# Design review: a minibinder for a DUF4375 protein

The target was a DUF4375 domain-containing protein from Paenibacillaceae, possibly just one domain of it. Its site combined helices bearing hydrophobic and charged side chains with an acidic, glycine-rich loop. All structures and binding effects here were computed, with no experimental measurements.

Target sequence: MIPIAHYLYEISFSGYYQKKDWQNWADQRILKQTIAEEWLNDISLANSIEMLSNALGDLLISERFEVKNRTPSSDAIIGYYYLMYLEGKFSLQELLLKSGDEADGGEGASVECEEFYAISSQLEKDIFLMEDTDFHRKISVLYEPFGKIAQQQMEELEMY

The starting design had 63 residues and met the target with two helices: MRSAEEYEEELEELYEELEALKEGDGNSPENKEKIEELKKLIKEAWKGFVKVRLERKRRRRRR

Predicted complex (target, then binder):
């Protein structure tokens, strides 16, 4: 079972999907169905993350119960931050701080918030690290598993 | 106001209780009623969790 409700929540909570994106996602699925499901209609009308999460409520519970070993939501959200960084929407410092904030009391992040914050502090103290190839390789190695999670989730959302 | 961590702890407890009931005799009338009560509590806690996390994100954007 694919936890599609969690995937839609995670991509949207990160900001990778905006309101128009989660509404368009729902509208396209409504158009493909003979009988539109009520939760898709509710997503299409959701004007906020709060309304979106409420529309997904029953499915989120069902998926939490039925899907064993589900990827932590914070890992996916960090992955979407990484994709936005690669797309030029965030600086590296913004990526690190947002990742640390998500890992700090989030939904089960696989990397401690202190690790992200420590790297952010290193960069703040030595801006020449922005030109350091080994530093950027370290960043890529750190974020690669998160980026894979987000990319795989987007593939499942597209195919849904 | 409750913290995101307090909501997360509540959600984990509620999900564990829900899982135990569904793995037991989820079809008994008593357990069905308890399952529906747990789902309601989870939805309420989840709403609070999302609200607090969004408020924290807004505050941290100023950094």
């Amino acid at each position: 079972m694919i936890p599609i409700a969690h995937y839609l929540y995670e991509i949207s909570f990160s900001g990778y999907y905006q309101k128009k994106d989660w509404q368009n996602w729902a509208d396209q699925r409504i158009l493909k169905q003979t009988i539109a499901e009520e939760w898709l209609n509710d997503i299409s009308l959701a004007n906020s993350i709060e309304m979106l999460s409420n529309a997904l409520g029953d499915l989120l519970i069902s998926e939490r119960f039925e899907v064993k070993n589900r990827t932590p939501s914070s890992d996916a959200i960090i992955g979407y931050y990484y994709l936005m960084y690669l797309e030029g929407k965030f600086s590296l410092q913004e990526l690190l701080l947002k990742s640390g904030d998500e890992a700090d009391g989030g939904e089960g992040a696989s990397v401690e918030c202190e690790e992200f914050y420590a790297i952010s502090s290193q960069l703040e103290k030595d801006i020449f690290l922005m030109e350091d190839t080994d530093f950027h390789r370290k960043i890529s190695v750190l974020y690669e598993p998160f980026g894979k999670i987000a990319q795989q989730q987007m593939e499942e959302l597209e195919m849904y | 106001m409750r913290s995101a961590e307090e909501y997360e702890e509540e959600l984990e407890e509620l999900y564990e209780e829900l899982e135990a009931l569904k793995e037991g005799d989820g079809n008994s009338p008593e357990n069905k009623e308890k399952i529906e009560e747990l789902k309601k509590l989870i939805k309420e806690a989840w709403k609070g969790f999302v609200k607090v996390r969004l408020e924290r994100k807004r505050r941290r954007r100023r950094r």

Each mutant was built on the best design so far and compared with it. Substituted residues are the binder's, and the residues they contact are the target's.

## Mutant 1

Helix 1 took Glu8 to Phe and Leu11 to Arg, and helix 2 took Lys57 to Arg. Glu8 had grazed Gly105 and Gly106, Leu11 had no steady partner, and Lys57 had lain against Phe13, hydrogen-bonding to its backbone.

The starting design was predicted to be far outperformed, and all three substitutions were kept. Phe8 packed against target Glu107, Arg11 formed a salt bridge with it, and Arg57 added a hydrogen bond to Tyr81. Less negative charge beside the acidic loop and arginine's longer reach may both have helped.

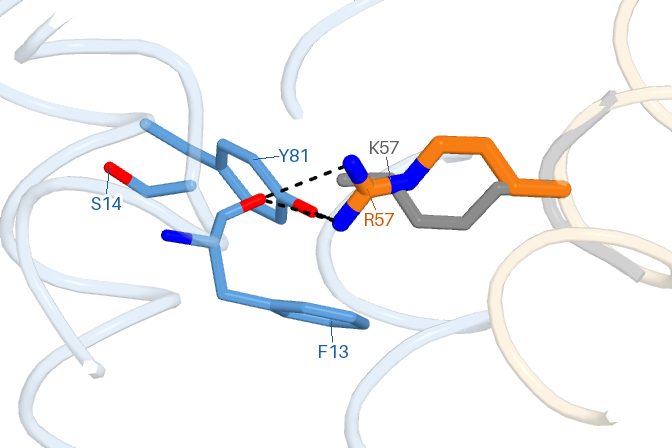
Lys57 to Arg near target Phe13, Ser14 and Tyr81, with the old side chain gray, the new one orange and target residues blue. The close-ups each come from a single predicted structure, whose polar contacts are dashed; the description keeps to bonds found in a majority of the models.

## Mutant 2

Helix 2 took Phe49 to Glu and Lys51 to Arg. Phe49 had rested against Glu107, while Lys51 had no regular contact.

The modelled complex appeared far less stable. Arg51 found no partner, and Glu49 sat close to target Glu107, probably trading packing for repulsion.

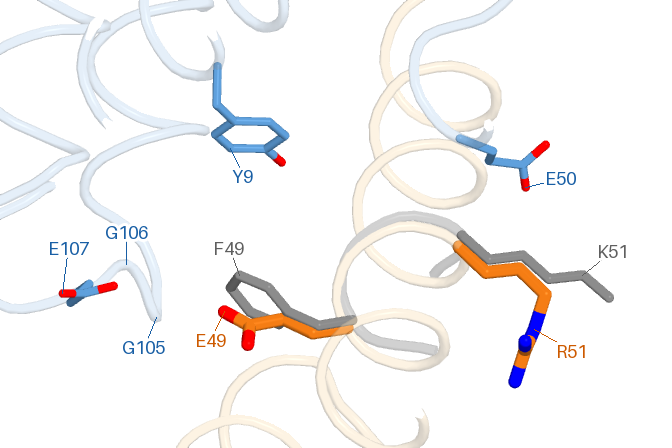
Phe49 to Glu and Lys51 to Arg, with target Tyr9, Glu50 and Glu107.

## Mutant 3

Helix 2 took Leu54 to Tyr and Arg60 to Glu. Leu54 had touched Phe13, Ile49 and Glu50, and Arg60 had formed salt bridges with Asp101 and Asp104.

Predicted binding was severely impaired. Tyr54 kept only Ile49, and Glu60 put negative charge beside target Asp101. Repulsion and a poorly fitting ring were both plausible causes.

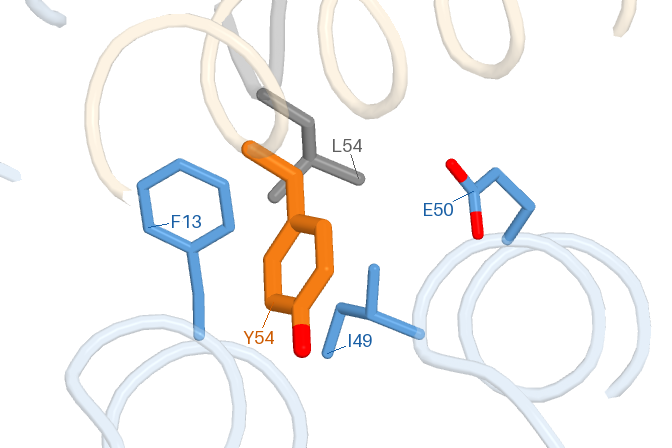
Leu54 to Tyr, with target Phe13, Ile49 and Glu50.

## Mutant 4

Helix 1 took Glu12 to Asp and Leu18 to Phe, and helix 2 took Arg53 to Lys. Glu12 had paired with Arg64, Leu18 had touched Phe65, and Arg53 had met Phe13 and bridged to Glu102 and Glu107.

The best design so far remained much the better predicted binder. All those interactions survived, so the contacts did not explain the drop.

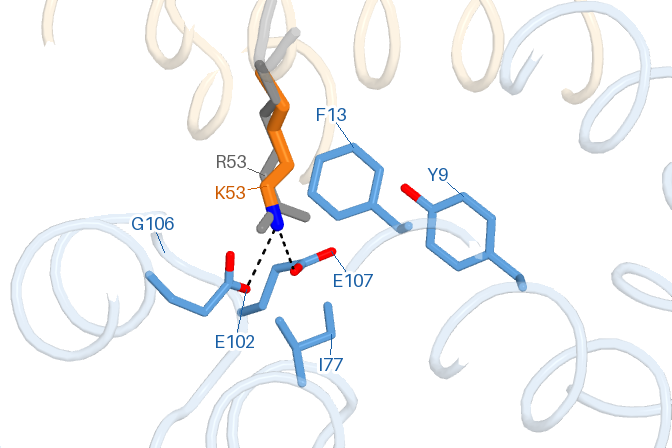
Arg53 to Lys, with target Phe13, Glu102 and Glu107.

## Mutant 5

Helix 2 took Arg57 to Leu and Arg60 to Ser. Arg57 had hydrogen-bonded to Tyr81 and the Phe13 backbone, and Arg60 had paired with Asp101 and Asp104.

The computed complex appeared less stable. Leu57 packed against Phe13 but had no side-chain donor, and Ser60 lost touch with the target. Losing these polar links probably accounted for the decline.

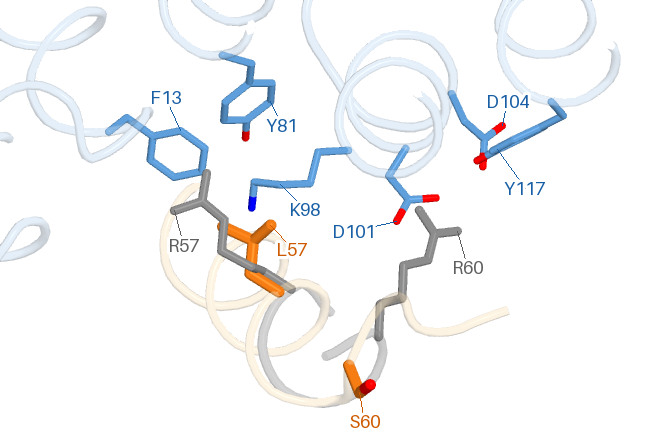
Arg57 to Leu and Arg60 to Ser, with target Phe13, Tyr81, Asp101 and Asp104.

## Mutant 6

The substitutions were Arg11 to Lys in helix 1, Arg53 to Leu in helix 2 and Arg63 to Phe in the tail. These arginines had formed salt bridges with Glu107 (Arg11 and Arg53), Glu102 (Arg53) and Asp101 (Arg63).

Predicted binding was about unchanged, and the mutant was set aside. Those bridges vanished, while Leu53 stayed against Phe13 and Phe63 met Glu94. Either the bridges mattered little or new contacts compensated.

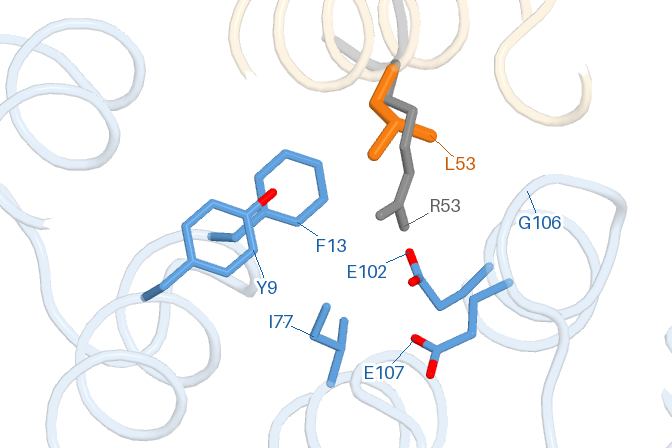
Arg53 to Leu, with target Phe13, Glu102 and Glu107.

## Mutant 7

Helix 2 took Phe49 to Leu and Arg53 to Lys, and the tail took Arg63 to Asp. Phe49 had touched Glu107, Arg53 had engaged Phe13, Glu102 and Glu107, and Arg63 had paired with Asp101.

The best design so far was roughly matched in predicted binding and stayed in place. Leu49 and Lys53 preserved their contacts, while Asp63 had none, suggesting that the tail's bridge was dispensable.

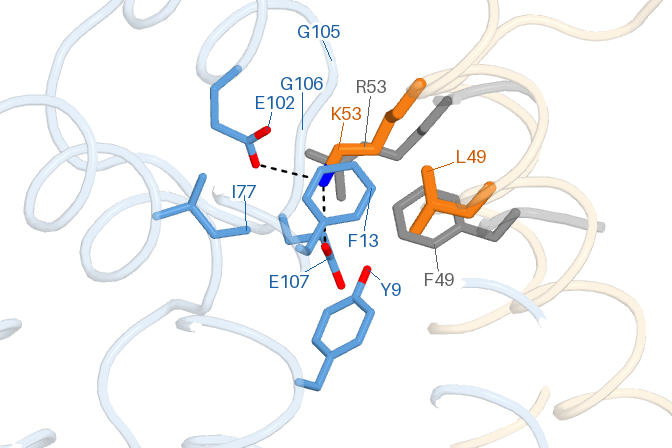
Arg53 to Lys and Phe49 to Leu, with target Phe13, Glu102 and Glu107.

## Mutant 8

Helix 1 took Ala4 to Pro, and helix 2 took Arg53 to Tyr. Ala4 had skimmed Gly105, and Arg53 had lain against Phe13 while bridging to Glu102 and Glu107.

The modelled complex appeared more stable, and both substitutions were carried forward. Tyr53 packed against Phe13 and hydrogen-bonded to Glu102, while binder Trp46 gained a hydrogen bond to target Tyr9. A ring with a polar tip seemed to suit this mixed surface. Pro4 still only skimmed Gly105, but may have steadied the start of its helix.

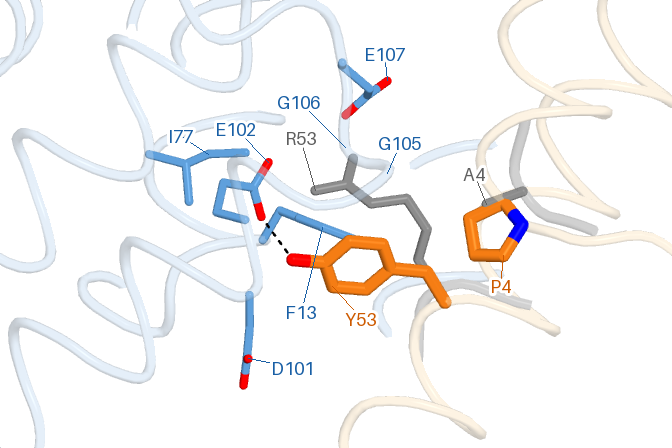
Arg53 to Tyr and Ala4 to Pro, with target Phe13, Glu102 and Gly105.

## Mutant 9

Helix 1 took Phe8 to Leu and Glu19 to Val, and helix 2 took Ile42 to Lys. The old residues had rested against Glu107, Phe65 and Ile61, respectively.

Predicted binding was badly impaired, and no reliable binding arrangement emerged. Placing a charge against hydrophobic Ile61 was one possible cause.

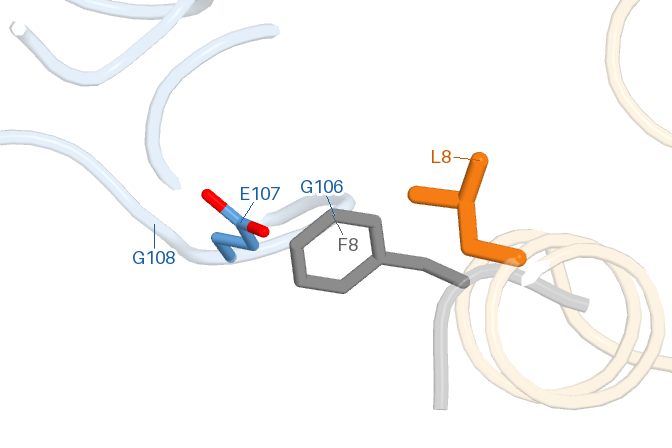
Phe8 to Leu, with target Gly106, Glu107 and Gly108.

## Mutant 10

Helix 1 took Leu18 to Phe, and helix 2 took Arg56 to Tyr. Leu18 had touched Phe65, and Arg56 had hydrogen-bonded to the Asp104 backbone.

The best design so far was predicted to bind far better. Phe18 still met Phe65, and Tyr56 touched Asp101 and Gly105 and hydrogen-bonded to Asp104. Lost positive charge beside the acidic loop may have mattered, although Phe18 had also been part of mutant 4's drop.

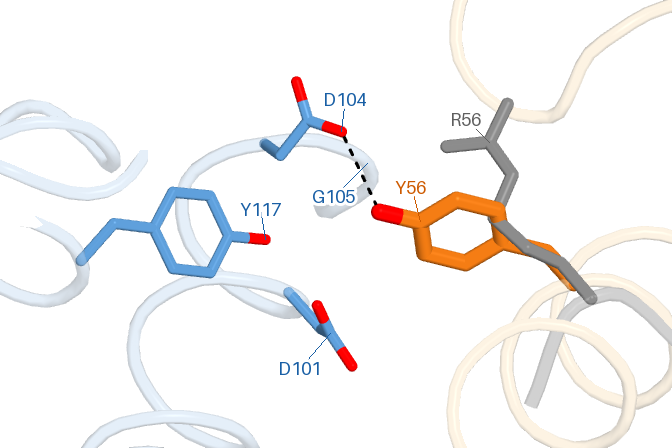
Arg56 to Tyr, with target Asp101, Asp104 and Gly105.

## Mutant 11

Helix 2 took Ile42 to Leu, Leu54 to Ile and Arg57 to Lys. Ile42 had touched Ile61, Leu54 had touched Ile49, and Arg57 had bonded to Tyr81 and the Phe13 backbone.

The computed complex appeared much less stable. Leu42 kept its partner and Ile54 added Phe13 and Glu50, but Lys57 missed Tyr81 and binder Trp46 lost its hydrogen bond to Tyr9. Shape and reach apparently mattered even among similar side chains.

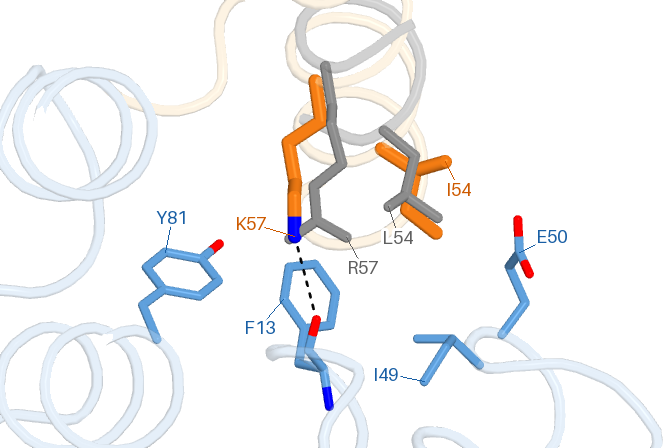
Leu54 to Ile and Arg57 to Lys, with target Phe13, Ile49, Glu50 and Tyr81.

## Mutant 12

Helix 1 took Glu5 to Lys, and helix 2 took Arg59 to Glu. Glu5 had touched Gly105 near the like-charged Asp104, while Arg59 had no steady partner.

Predicted binding was essentially unchanged, and neither substitution was kept. Lys5 only brushed Gly105 and Glu59 stayed free, suggesting that both positions were peripheral.

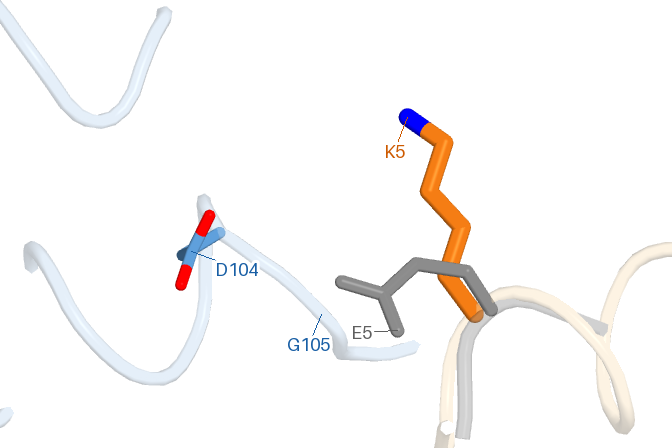
Glu5 to Lys, with target Asp104 and Gly105.

## Mutant 13

Helix 1 took Tyr15 to Lys, and helix 2 took Trp46 to Tyr and Tyr53 to Glu. Tyr15 had covered Ile61, Arg64 and Phe65, Trp46 had met Tyr9 and Leu60, and Tyr53 had engaged Phe13 and Glu102.

The best design so far remained much the stronger predicted binder, and the mutant could not be placed with confidence. It probably lost aromatic packing while bringing like charges toward target Arg64 and Glu102.

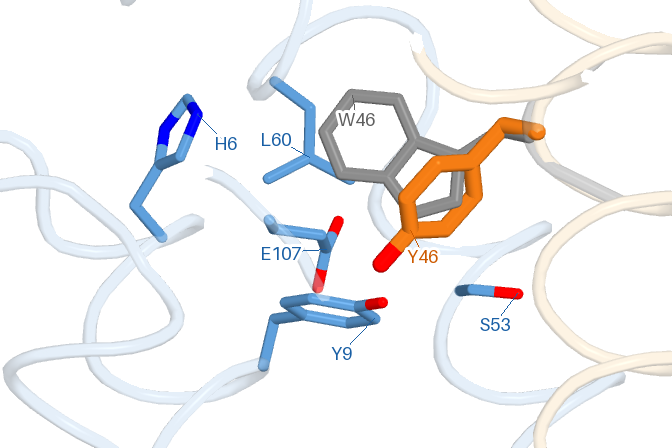
Trp46 to Tyr, overlaid on the earlier design's pose, with target His6, Tyr9 and Leu60.

## Mutant 14

Helix 2 took Lys47 to Arg and Phe49 to Leu. Lys47 had grazed Asn54, and Phe49 had lain against Gly106 and Glu107.

The modelled complex appeared less stable. Arg47 still grazed Asn54, but Leu49 lost the loop, and binder Trp46 and Tyr53 lost their hydrogen bonds. Leu49 had been tolerated in mutant 7, so any cost probably depended on its neighbors.

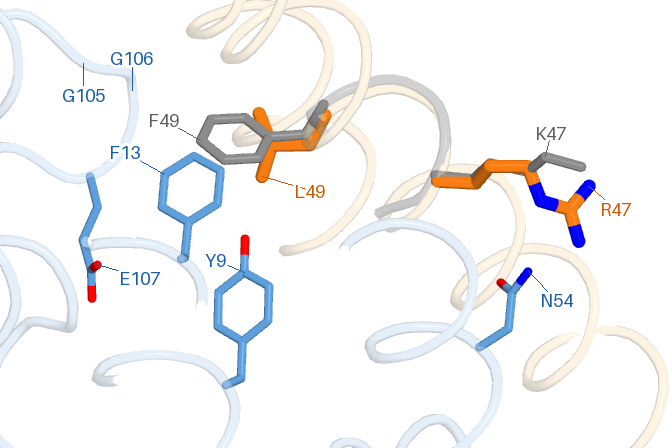
Phe49 to Leu and Lys47 to Arg, with target Asn54, Gly106 and Glu107.

## Mutant 15

Helix 1 took Arg11 to Val and Glu12 to Pro, and helix 2 took Phe49 to Tyr. Arg11 had paired with Glu107, Glu12 with Arg64, and Phe49 had touched Gly106 and Glu107.

Predicted binding was greatly impaired. The binder shifted: Val11 and Pro12 met Phe65, while Tyr49 touched His6 and hydrogen-bonded to Ser73. Both salt bridges disappeared, and proline may have distorted helix 1.

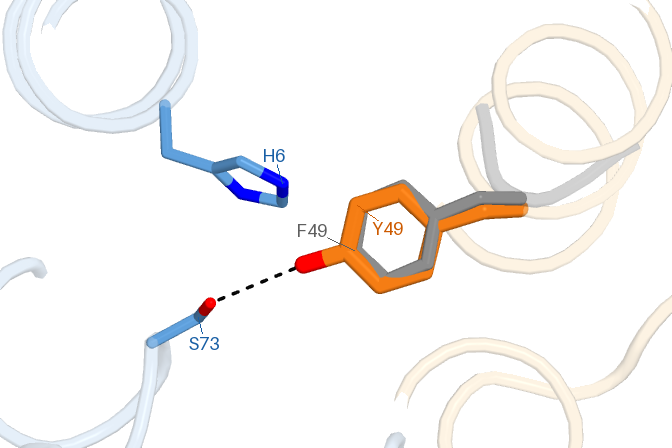
Phe49 to Tyr, with the old binder overlaid on the new pose, beside target His6 and Ser73.

## Mutant 16

Helix 1 took Tyr15 to Val, and helix 2 took Lys43 to Tyr. Tyr15 had spanned Ile61, Arg64 and Phe65, and Lys43 had lain along Gly57, Asp58 and Ile61, pairing with Asp58.

The best design so far was expected to bind far better, and the mutant's placement was uncertain. Valine was probably too small for that patch, and tyrosine could not supply the salt bridge.

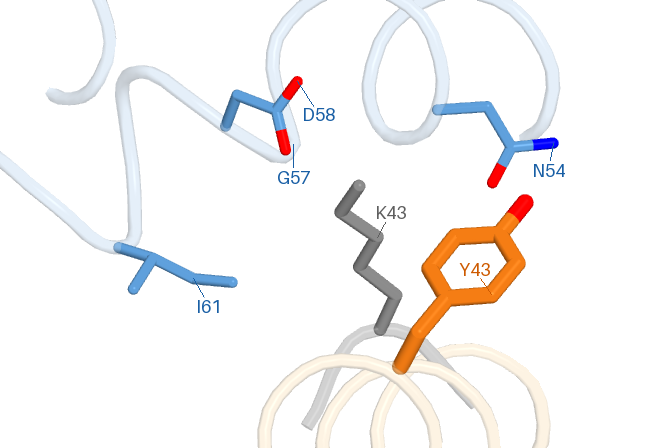
Lys43 to Tyr, overlaid on the earlier design's pose, with target Gly57, Asp58 and Ile61.

## Mutant 17

Helix 2 took Tyr53 to Arg and Arg56 to Phe. Tyr53 had engaged Phe13 and Glu102, and Arg56 the Asp104 backbone.

The computed complex appeared far less stable. Arg53 kept both partners, now forming a salt bridge with Glu102, but Phe56 made no lasting contact. Undoing part of mutant 8 and losing a link to the loop may both have contributed.

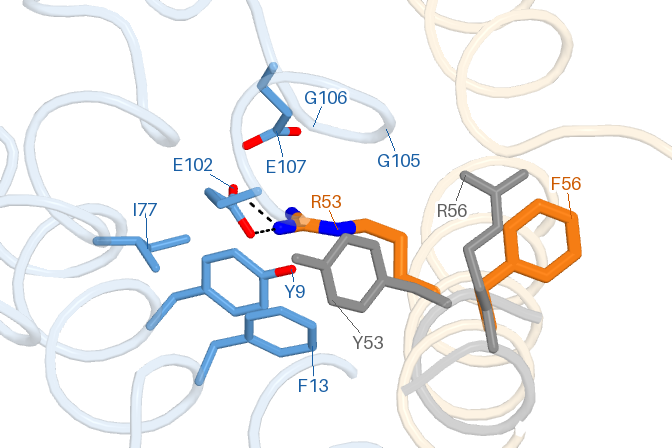
Tyr53 to Arg and Arg56 to Phe, with target Phe13, Glu102 and Gly105.

## Mutant 18

Helix 1 took Glu12 to Lys, and helix 2 took Arg56 to Gln. Glu12 had paired with Arg64, and Arg56 had bonded to the Asp104 backbone.

Predicted binding was heavily impaired, with no dependable model of the complex. Lys12 would likely repel target Arg64, and Gln56 offered the acidic loop no positive charge.

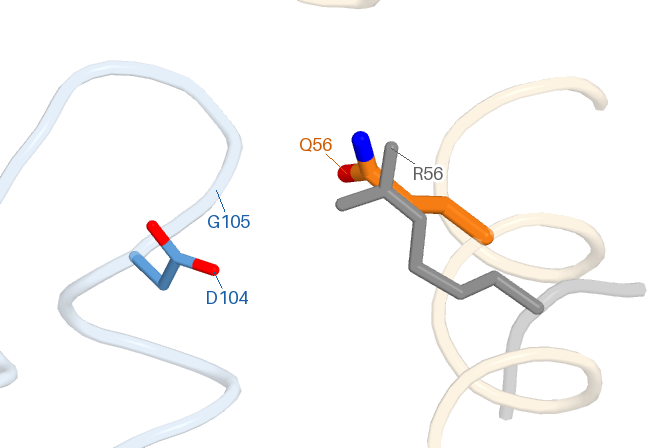
Arg56 to Gln, with target Asp104 and Gly105.

## Mutant 19

Helix 1 took Arg11 to Tyr and Tyr15 to Phe. Arg11 had paired with Glu107, and Tyr15 had covered Ile61, Arg64 and Phe65.

The best design so far remained the better predicted binder. Phe15 kept those partners, while Tyr11 merely brushed Arg64. Since mutant 6 had tolerated losing the Glu107 bridge, binder Trp46's lost hydrogen bond to Tyr9 and lost packing against Leu60 may have mattered more.

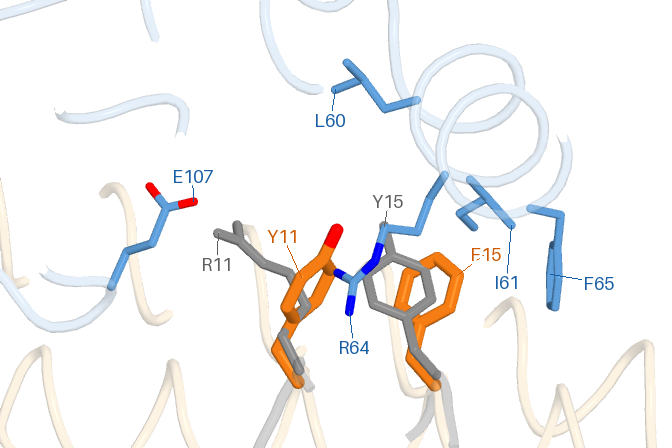
Tyr15 to Phe and Arg11 to Tyr, with target Ile61, Arg64, Phe65 and Glu107.

## The final design

Mutant 8 was the best overall, with a confidently modelled interface and far better predicted binding than the start. It carried Ala4 to Pro, Glu8 to Phe, Leu11 to Arg, Arg53 to Tyr and Lys57 to Arg.

Final sequence: MRSPEEYFEEREELYEELEALKEGDGNSPENKEKIEELKKLIKEAWKGFVKVYLERRRRRRRR

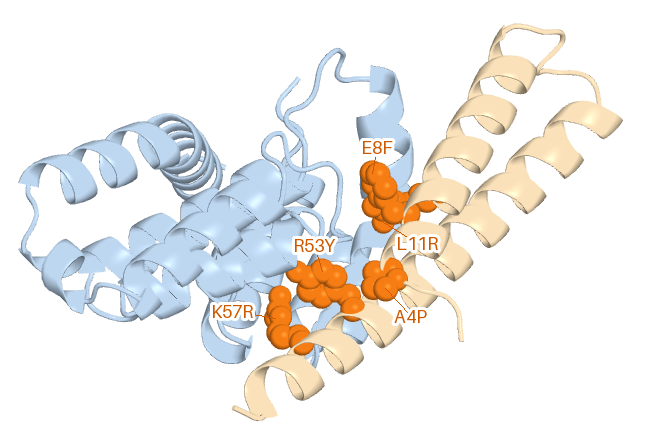
The final complex, with the target pale blue, the binder pale orange and side chains that differ from the start as orange spheres.

## What the target wants

Substitutions always came in groups, so single-position preferences remain inferences. The predictions favored aromatic binder residues at the main packing sites: Tyr15 over target Ile61 and Phe65, Trp46 against Tyr9 and Leu60, Tyr53 between Phe13 and Glu102, and Phe8 and Phe49 against the glycine-rich loop. Aliphatic Leu18, Ile42 and Leu54 completed the packing.

Around these, they favored binder Arg56 and Arg60 toward target Asp101 and Asp104, Arg57 reaching Tyr81 and the Phe13 backbone, Lys43 opposite Asp58, and Glu12 opposite Arg64. Arg11 paired with Glu107 but seemed less critical, and binder positions 5, 59 and 63 appeared tolerant.

The predictions disfavored mutants with acids at binder positions 49, 53 or 60, lysine at 12 or 42, proline at 12, a non-aromatic residue at 15, phenylalanine at 18, or an uncharged residue at 56.